The target was a RidA family protein from Pseudomonadota: MAEIRRLQSNPRMSGAVVHNGVVSLSGQVAIDHRGGVVADQVREVLERIDLLLAEAGADKSRLLTANLYLADIASLGVLNAAWDRWVVPGCTPTRTTIQAVLASPDYAVEIAVTAALD

The starting nanobody, numbered sequentially along its chain, was: QLQLVESGGGLVQAGGSLRLSCTASGFVGRAGWFRQGPGKEREFVASISYFGGRTYYADSVKGRFTISRDNAKNTLYLQMNSLKSEDTAVYYCATIFFGDDDIYDERFYSYWGKGTRVTVSS

Computed backbone of the complex, before any changes:
């Protein structure tokens, strides 16, 4: 059986899990900009994804899937503006975006991704 | 693997000051300091978020210690002023990637340094 690598682990969860050439990230939320404006939270979330992918040996040109959760769907335009600048042209992942009640009212956005690891 | 190295410990007179540093070999999210005094369990001292906007301190050090970071240098600092004999301990830096809810529980910190000793003499 292929080994499972776990990164940024604690007793409750792992930040990233690598198995069979795929890295899966836990949903990322803003920490520094928690409770702040949506644009700042999106920017932080995307940066956190970049950092976790890099720790696993991947990057956003290798994205496979993305699940995006907004506390308020009216923020979709702000999310898309940041997202469109962030993704690598020609390397966009599959994407699902929905409105949801997040784990804290302070979170405006949560994003979970998978990526290929070669 | 992420490596954390503390420095700046030493012997200091009560009422004096020291500045501890913790240098990381790569990215750290939220980072913090713990300490373990003689005969005591390791305890939380302070933590700081990646961009520096959220800091937390143990009640015993509030107003005397200041945590800061320089992300360009991958370095975390602890400025310790008005030192007391009860501050004598080995000081450890550690990192936690996830949110603020578990910052006081050492089990949730993923990477740890080996520590630097601080001795406060009367």

All structures and binding effects described here were computed, and experiments would be needed to confirm them.

In round 1, F98N left predicted affinity about unchanged. Binder F98 had rested against target M13, S14 and G15, whereas asparagine reached only M13. The ring's broader contact therefore seemed dispensable, but the starting sequence remained the working design.

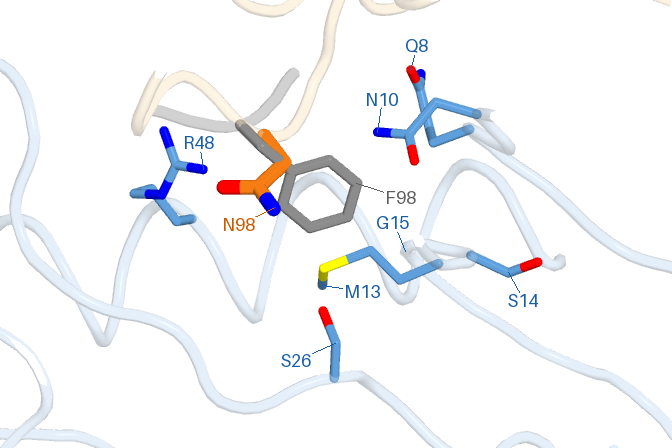
F98N near target M13, S14 and G15, with the old side chain gray, the new one orange and target residues blue. The close-ups each come from a single predicted structure, whose polar contacts are dashed; only those that persist from model to model count as bonds in the text.

In round 2, the V28T variant formed a tighter modelled complex than the working design. Valine had made no steady target contact, but threonine hydrogen-bonded to target Q8 and lay against target L51, while binder Y111 gained a hydrogen bond to the Q8 backbone. Threonine adds a hydroxyl to a valine-like shape, which plausibly suited this partly polar, partly hydrophobic patch. The mutation was carried forward.

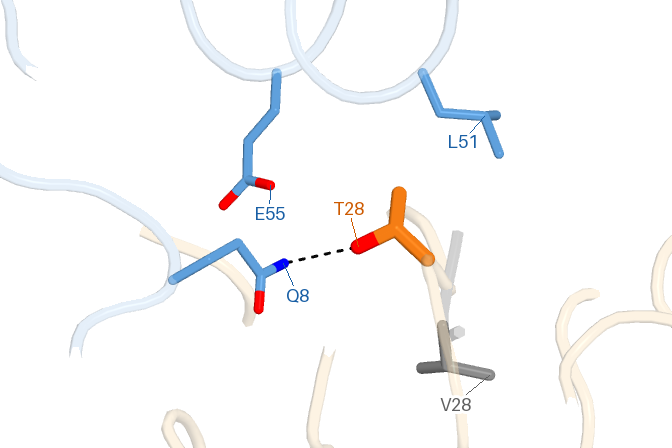
V28T with target Q8, L51 and E55.

Relative to the working design, D105N in round 3 was predicted to bind about the same. Neither residue made steady contact with the target, which may be why removing the charge mattered little. A hydrogen bond appeared between binder T28 and target E55 without evident benefit, and the mutation was not kept.

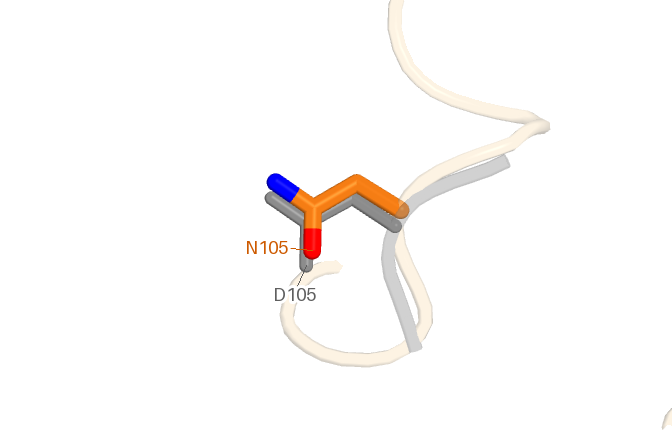
D105N, with no target residue close enough to be drawn.

With G53Y, in round 4, the binder was expected to bind more tightly. Tyrosine preserved the backbone hydrogen bond that glycine had made to target D32 and also packed against that residue. The gain probably came from this added surface, since glycine has no side chain to offer. G53Y joined the working design.

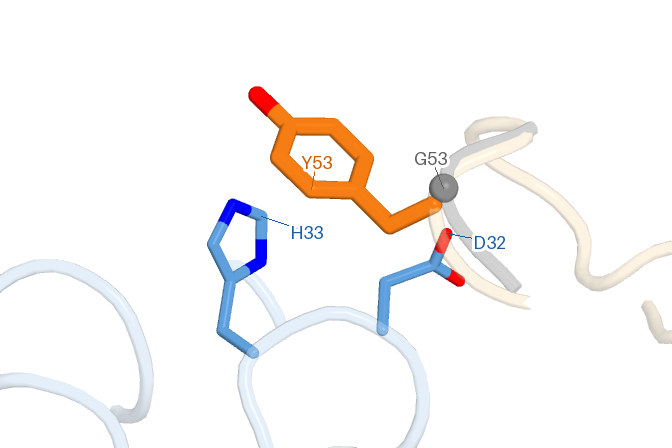
G53Y beside target D32 and H33.

In round 5, G52L raised predicted affinity. Leucine kept this position's backbone hydrogen bond to target D32 and settled against target D32 and H33, while binder F51 gained contact with target R48. In exchange, binder Y50 and Y53 lost their backbone hydrogen bonds to D32, and Y53 no longer leaned on it. The new packing apparently outweighed these losses, and G52L was retained.

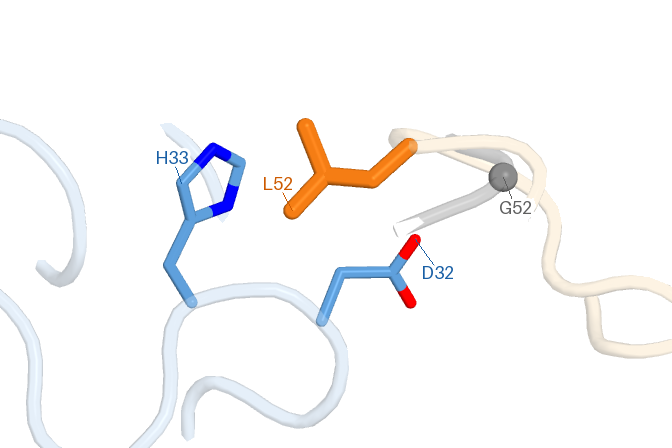
G52L beside target D32 and H33.

The modelled complex with the F108W variant, in round 6, was about as tight as that of the working design. Both aromatic side chains covered target N10, P11 and R12, so the larger ring found no new partner. The salt bridge from binder D102 to target R12 was lost with no evident net cost. Phenylalanine stayed.

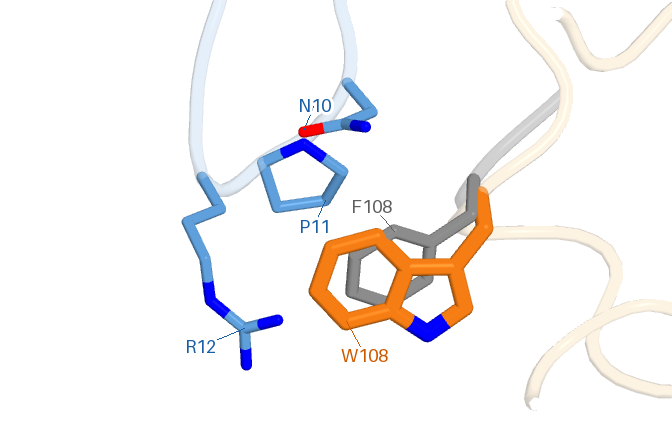
F108W with target N10, P11 and R12.

Round 7 tested D105N again, and relative to the working design, now carrying Y53 and L52, it was predicted to bind about equally well. Binder position 105 still had no steady target contact with either side chain, and aspartate was left in place.

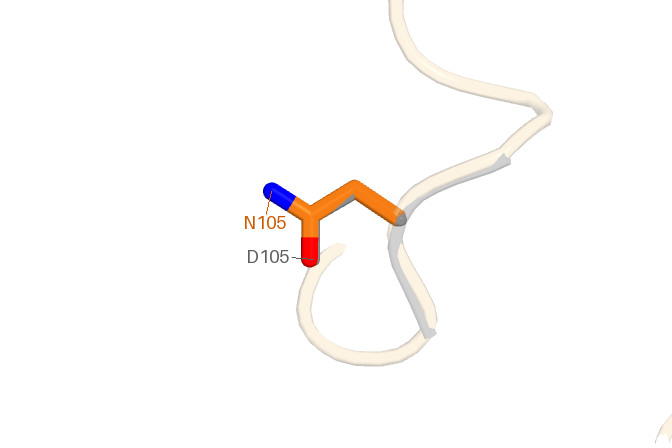
D105N, with no target residue within drawing range.

With Y111V, in round 8, the binder was expected to bind far less tightly. Tyrosine had lain against target Q8 and E55, hydrogen-bonding to E55 and the Q8 backbone. Valine, short and nonpolar, only grazed Q8, and binder S110 exchanged its hydrogen bond to the target S9 backbone for one to Q8. Gains elsewhere, including a salt bridge from binder D101 to target R34, evidently did not compensate, and the mutation was discarded.

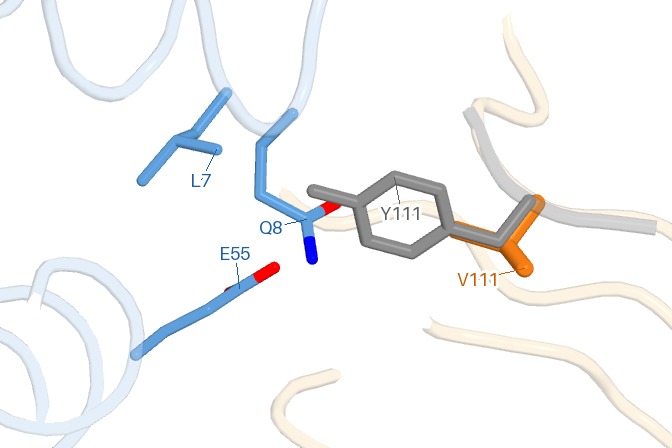
Y111V with target L7, Q8 and E55.

In round 9, the binder mutation L52K lowered computed affinity. Lysine retained the backbone hydrogen bond to target D32 and the packing against target D32 and H33, so the contacts did not explain the decline. A positive charge beside the aspartate brought no apparent advantage, and leucine was kept.

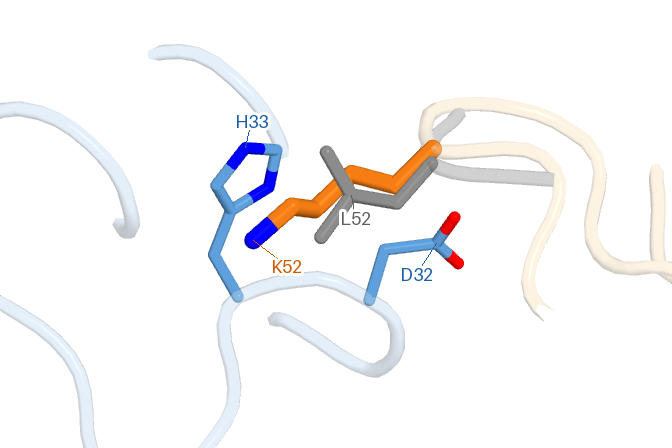
Binder L52K beside target D32 and H33.

In round 10, the S110Q variant formed a much weaker predicted complex than the working design. Serine had touched target Q8 and hydrogen-bonded to the target S9 backbone, whereas glutamine contacted both residues and bonded to both backbones. However, binder Y111 lost its hydrogen bond and packing with Q8, and binder F98 lost contact with target S14. The longer side chain may have gained its contacts at its neighbors' expense, and it was not adopted.

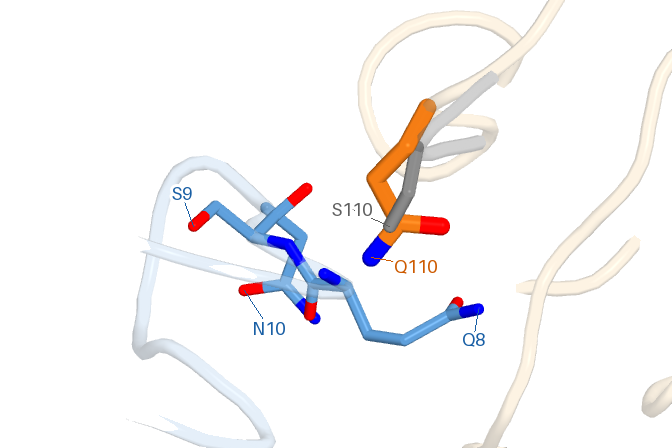
S110Q with target Q8, S9 and N10.

Relative to the working design, S49N in round 11 was predicted to bind worse. Serine had hydrogen-bonded to target D32, while asparagine merely touched it. Although an amide can donate hydrogen bonds, it presumably could not match the placement of the small hydroxyl. Serine was retained.

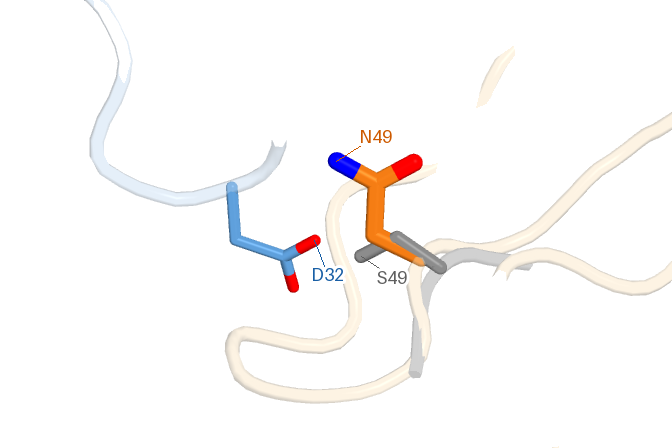
S49N beside target D32.

With S49K, in round 12, the binder was expected to bind less tightly. Lysine also replaced the hydrogen bond to target D32 with simple contact, forming no salt bridge. Binder Y50 regained its backbone hydrogen bond to D32 and binder F98 reached target Q8, but the mutation was rejected. Both substitutions at this position suggested that serine's hydrogen bond was worth preserving.

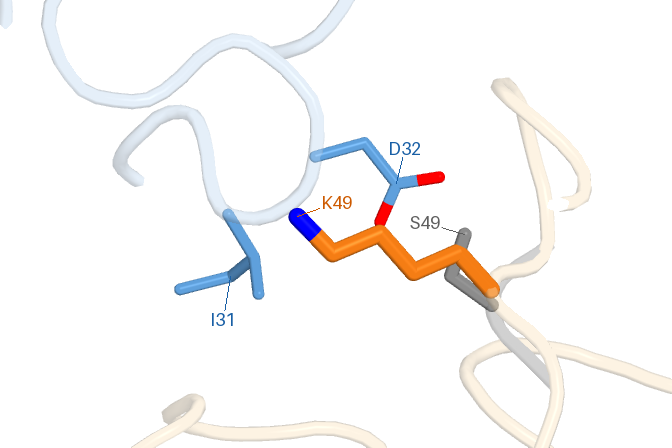
S49K beside target I31 and D32.

In round 13, Y111N reduced predicted affinity. Asparagine hydrogen-bonded to target Q8 but lacked tyrosine's packing and its bond to target E55, and binder S110 again switched its bond from the target S9 backbone to Q8. The bond made by asparagine may explain why the penalty was smaller than with valine. The working design was unchanged.

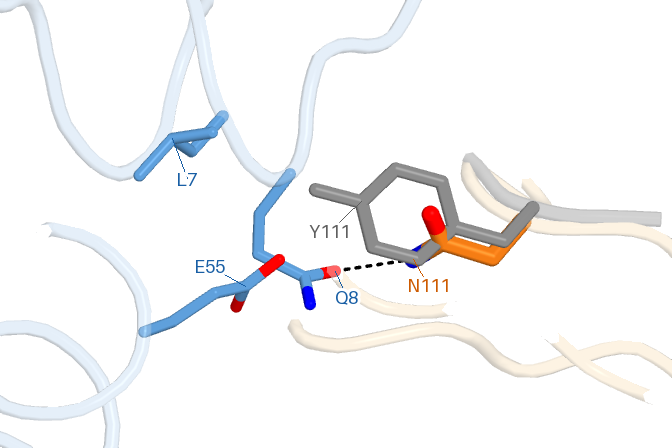
Y111N with target L7, Q8 and E55.

The computed complex with the F108V variant, in round 14, was far weaker than that of the working design. Phenylalanine had spanned target N10, P11 and R12, whereas valine only brushed N10. Binder D102 lost its salt bridge to R12 and binder Y111 its packing against target E55, although binder D101 paired with target R34. Because tryptophan had been tolerated despite losing the same salt bridge, the missing ring was the likelier cause. F108V was dropped.

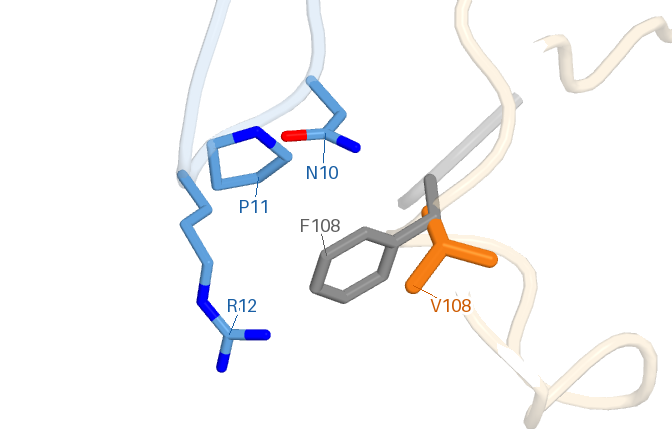
F108V with target N10, P11 and R12.

Relative to the working design, F97S in round 15 was predicted to bind far worse. Phenylalanine had nestled among target Q8, R48 and L52, with a backbone hydrogen bond to R48. Serine kept only the Q8 contact, probably being too small and polar to fill the space beside the target's leucine and arginine. The mutation was not kept.

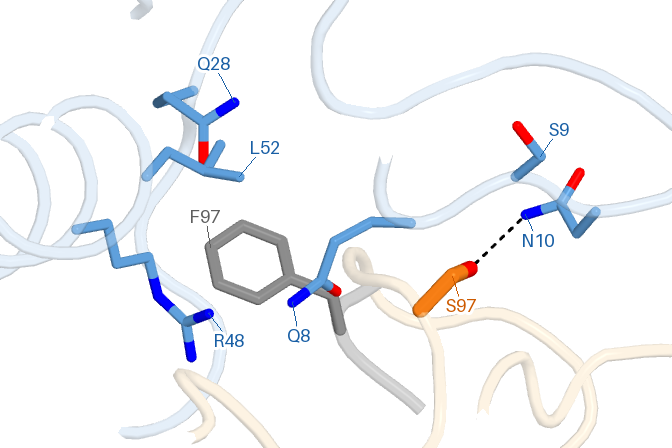
F97S among target Q8, Q28, R48 and L52.

With Y111Q, in round 16, the binder was expected to bind much less tightly. Glutamine made only marginal contact with target Q8 and none with target E55, and binder S110 once more traded its bond to the target S9 backbone for one to Q8. Unlike asparagine, glutamine formed no hydrogen bond to the target, suggesting that polarity alone could not replace tyrosine's shape and reach. Tyrosine stayed.

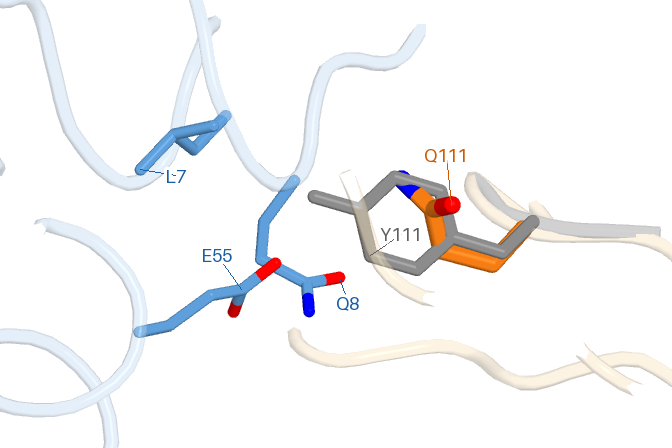
Y111Q with target L7, Q8 and E55.

The best design combined V28T, G52L and G53Y and was predicted to bind far better than the starting nanobody, with moderate confidence in its modelled interface. Its sequence was: QLQLVESGGGLVQAGGSLRLSCTASGFTGRAGWFRQGPGKEREFVASISYFLYRTYYADSVKGRFTISRDNAKNTLYLQMNSLKSEDTAVYYCATIFFGDDDIYDERFYSYWGKGTRVTVSS

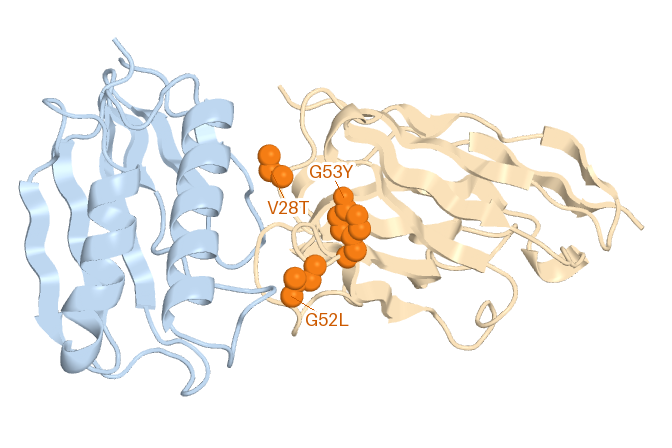
The whole final complex, with the target pale blue, the binder pale orange and side chains that differ from the start as orange spheres.

Overall, the predictions favored aromatic binder residues at three positions: F97 against target Q8, R48 and L52, phenylalanine or tryptophan at 108 across target N10 to R12, and Y111 bridging target Q8 and E55. They also favored small hydroxyl side chains, with binder T28, S49 and S110 hydrogen-bonding to target Q8, D32 and the S9 backbone, respectively. Near target D32 and H33, binder L52 and Y53 were each preferred to glycine, although Y53 lost its D32 contacts once L52 was present. Binder positions 98 and 105 tolerated asparagine without gain. The predictions argued against shrinking the aromatic residues at binder positions 97, 108 and 111, lengthening the serines at 49 and 110, or placing lysine at 49 or 52 simply because the target offered an aspartate nearby.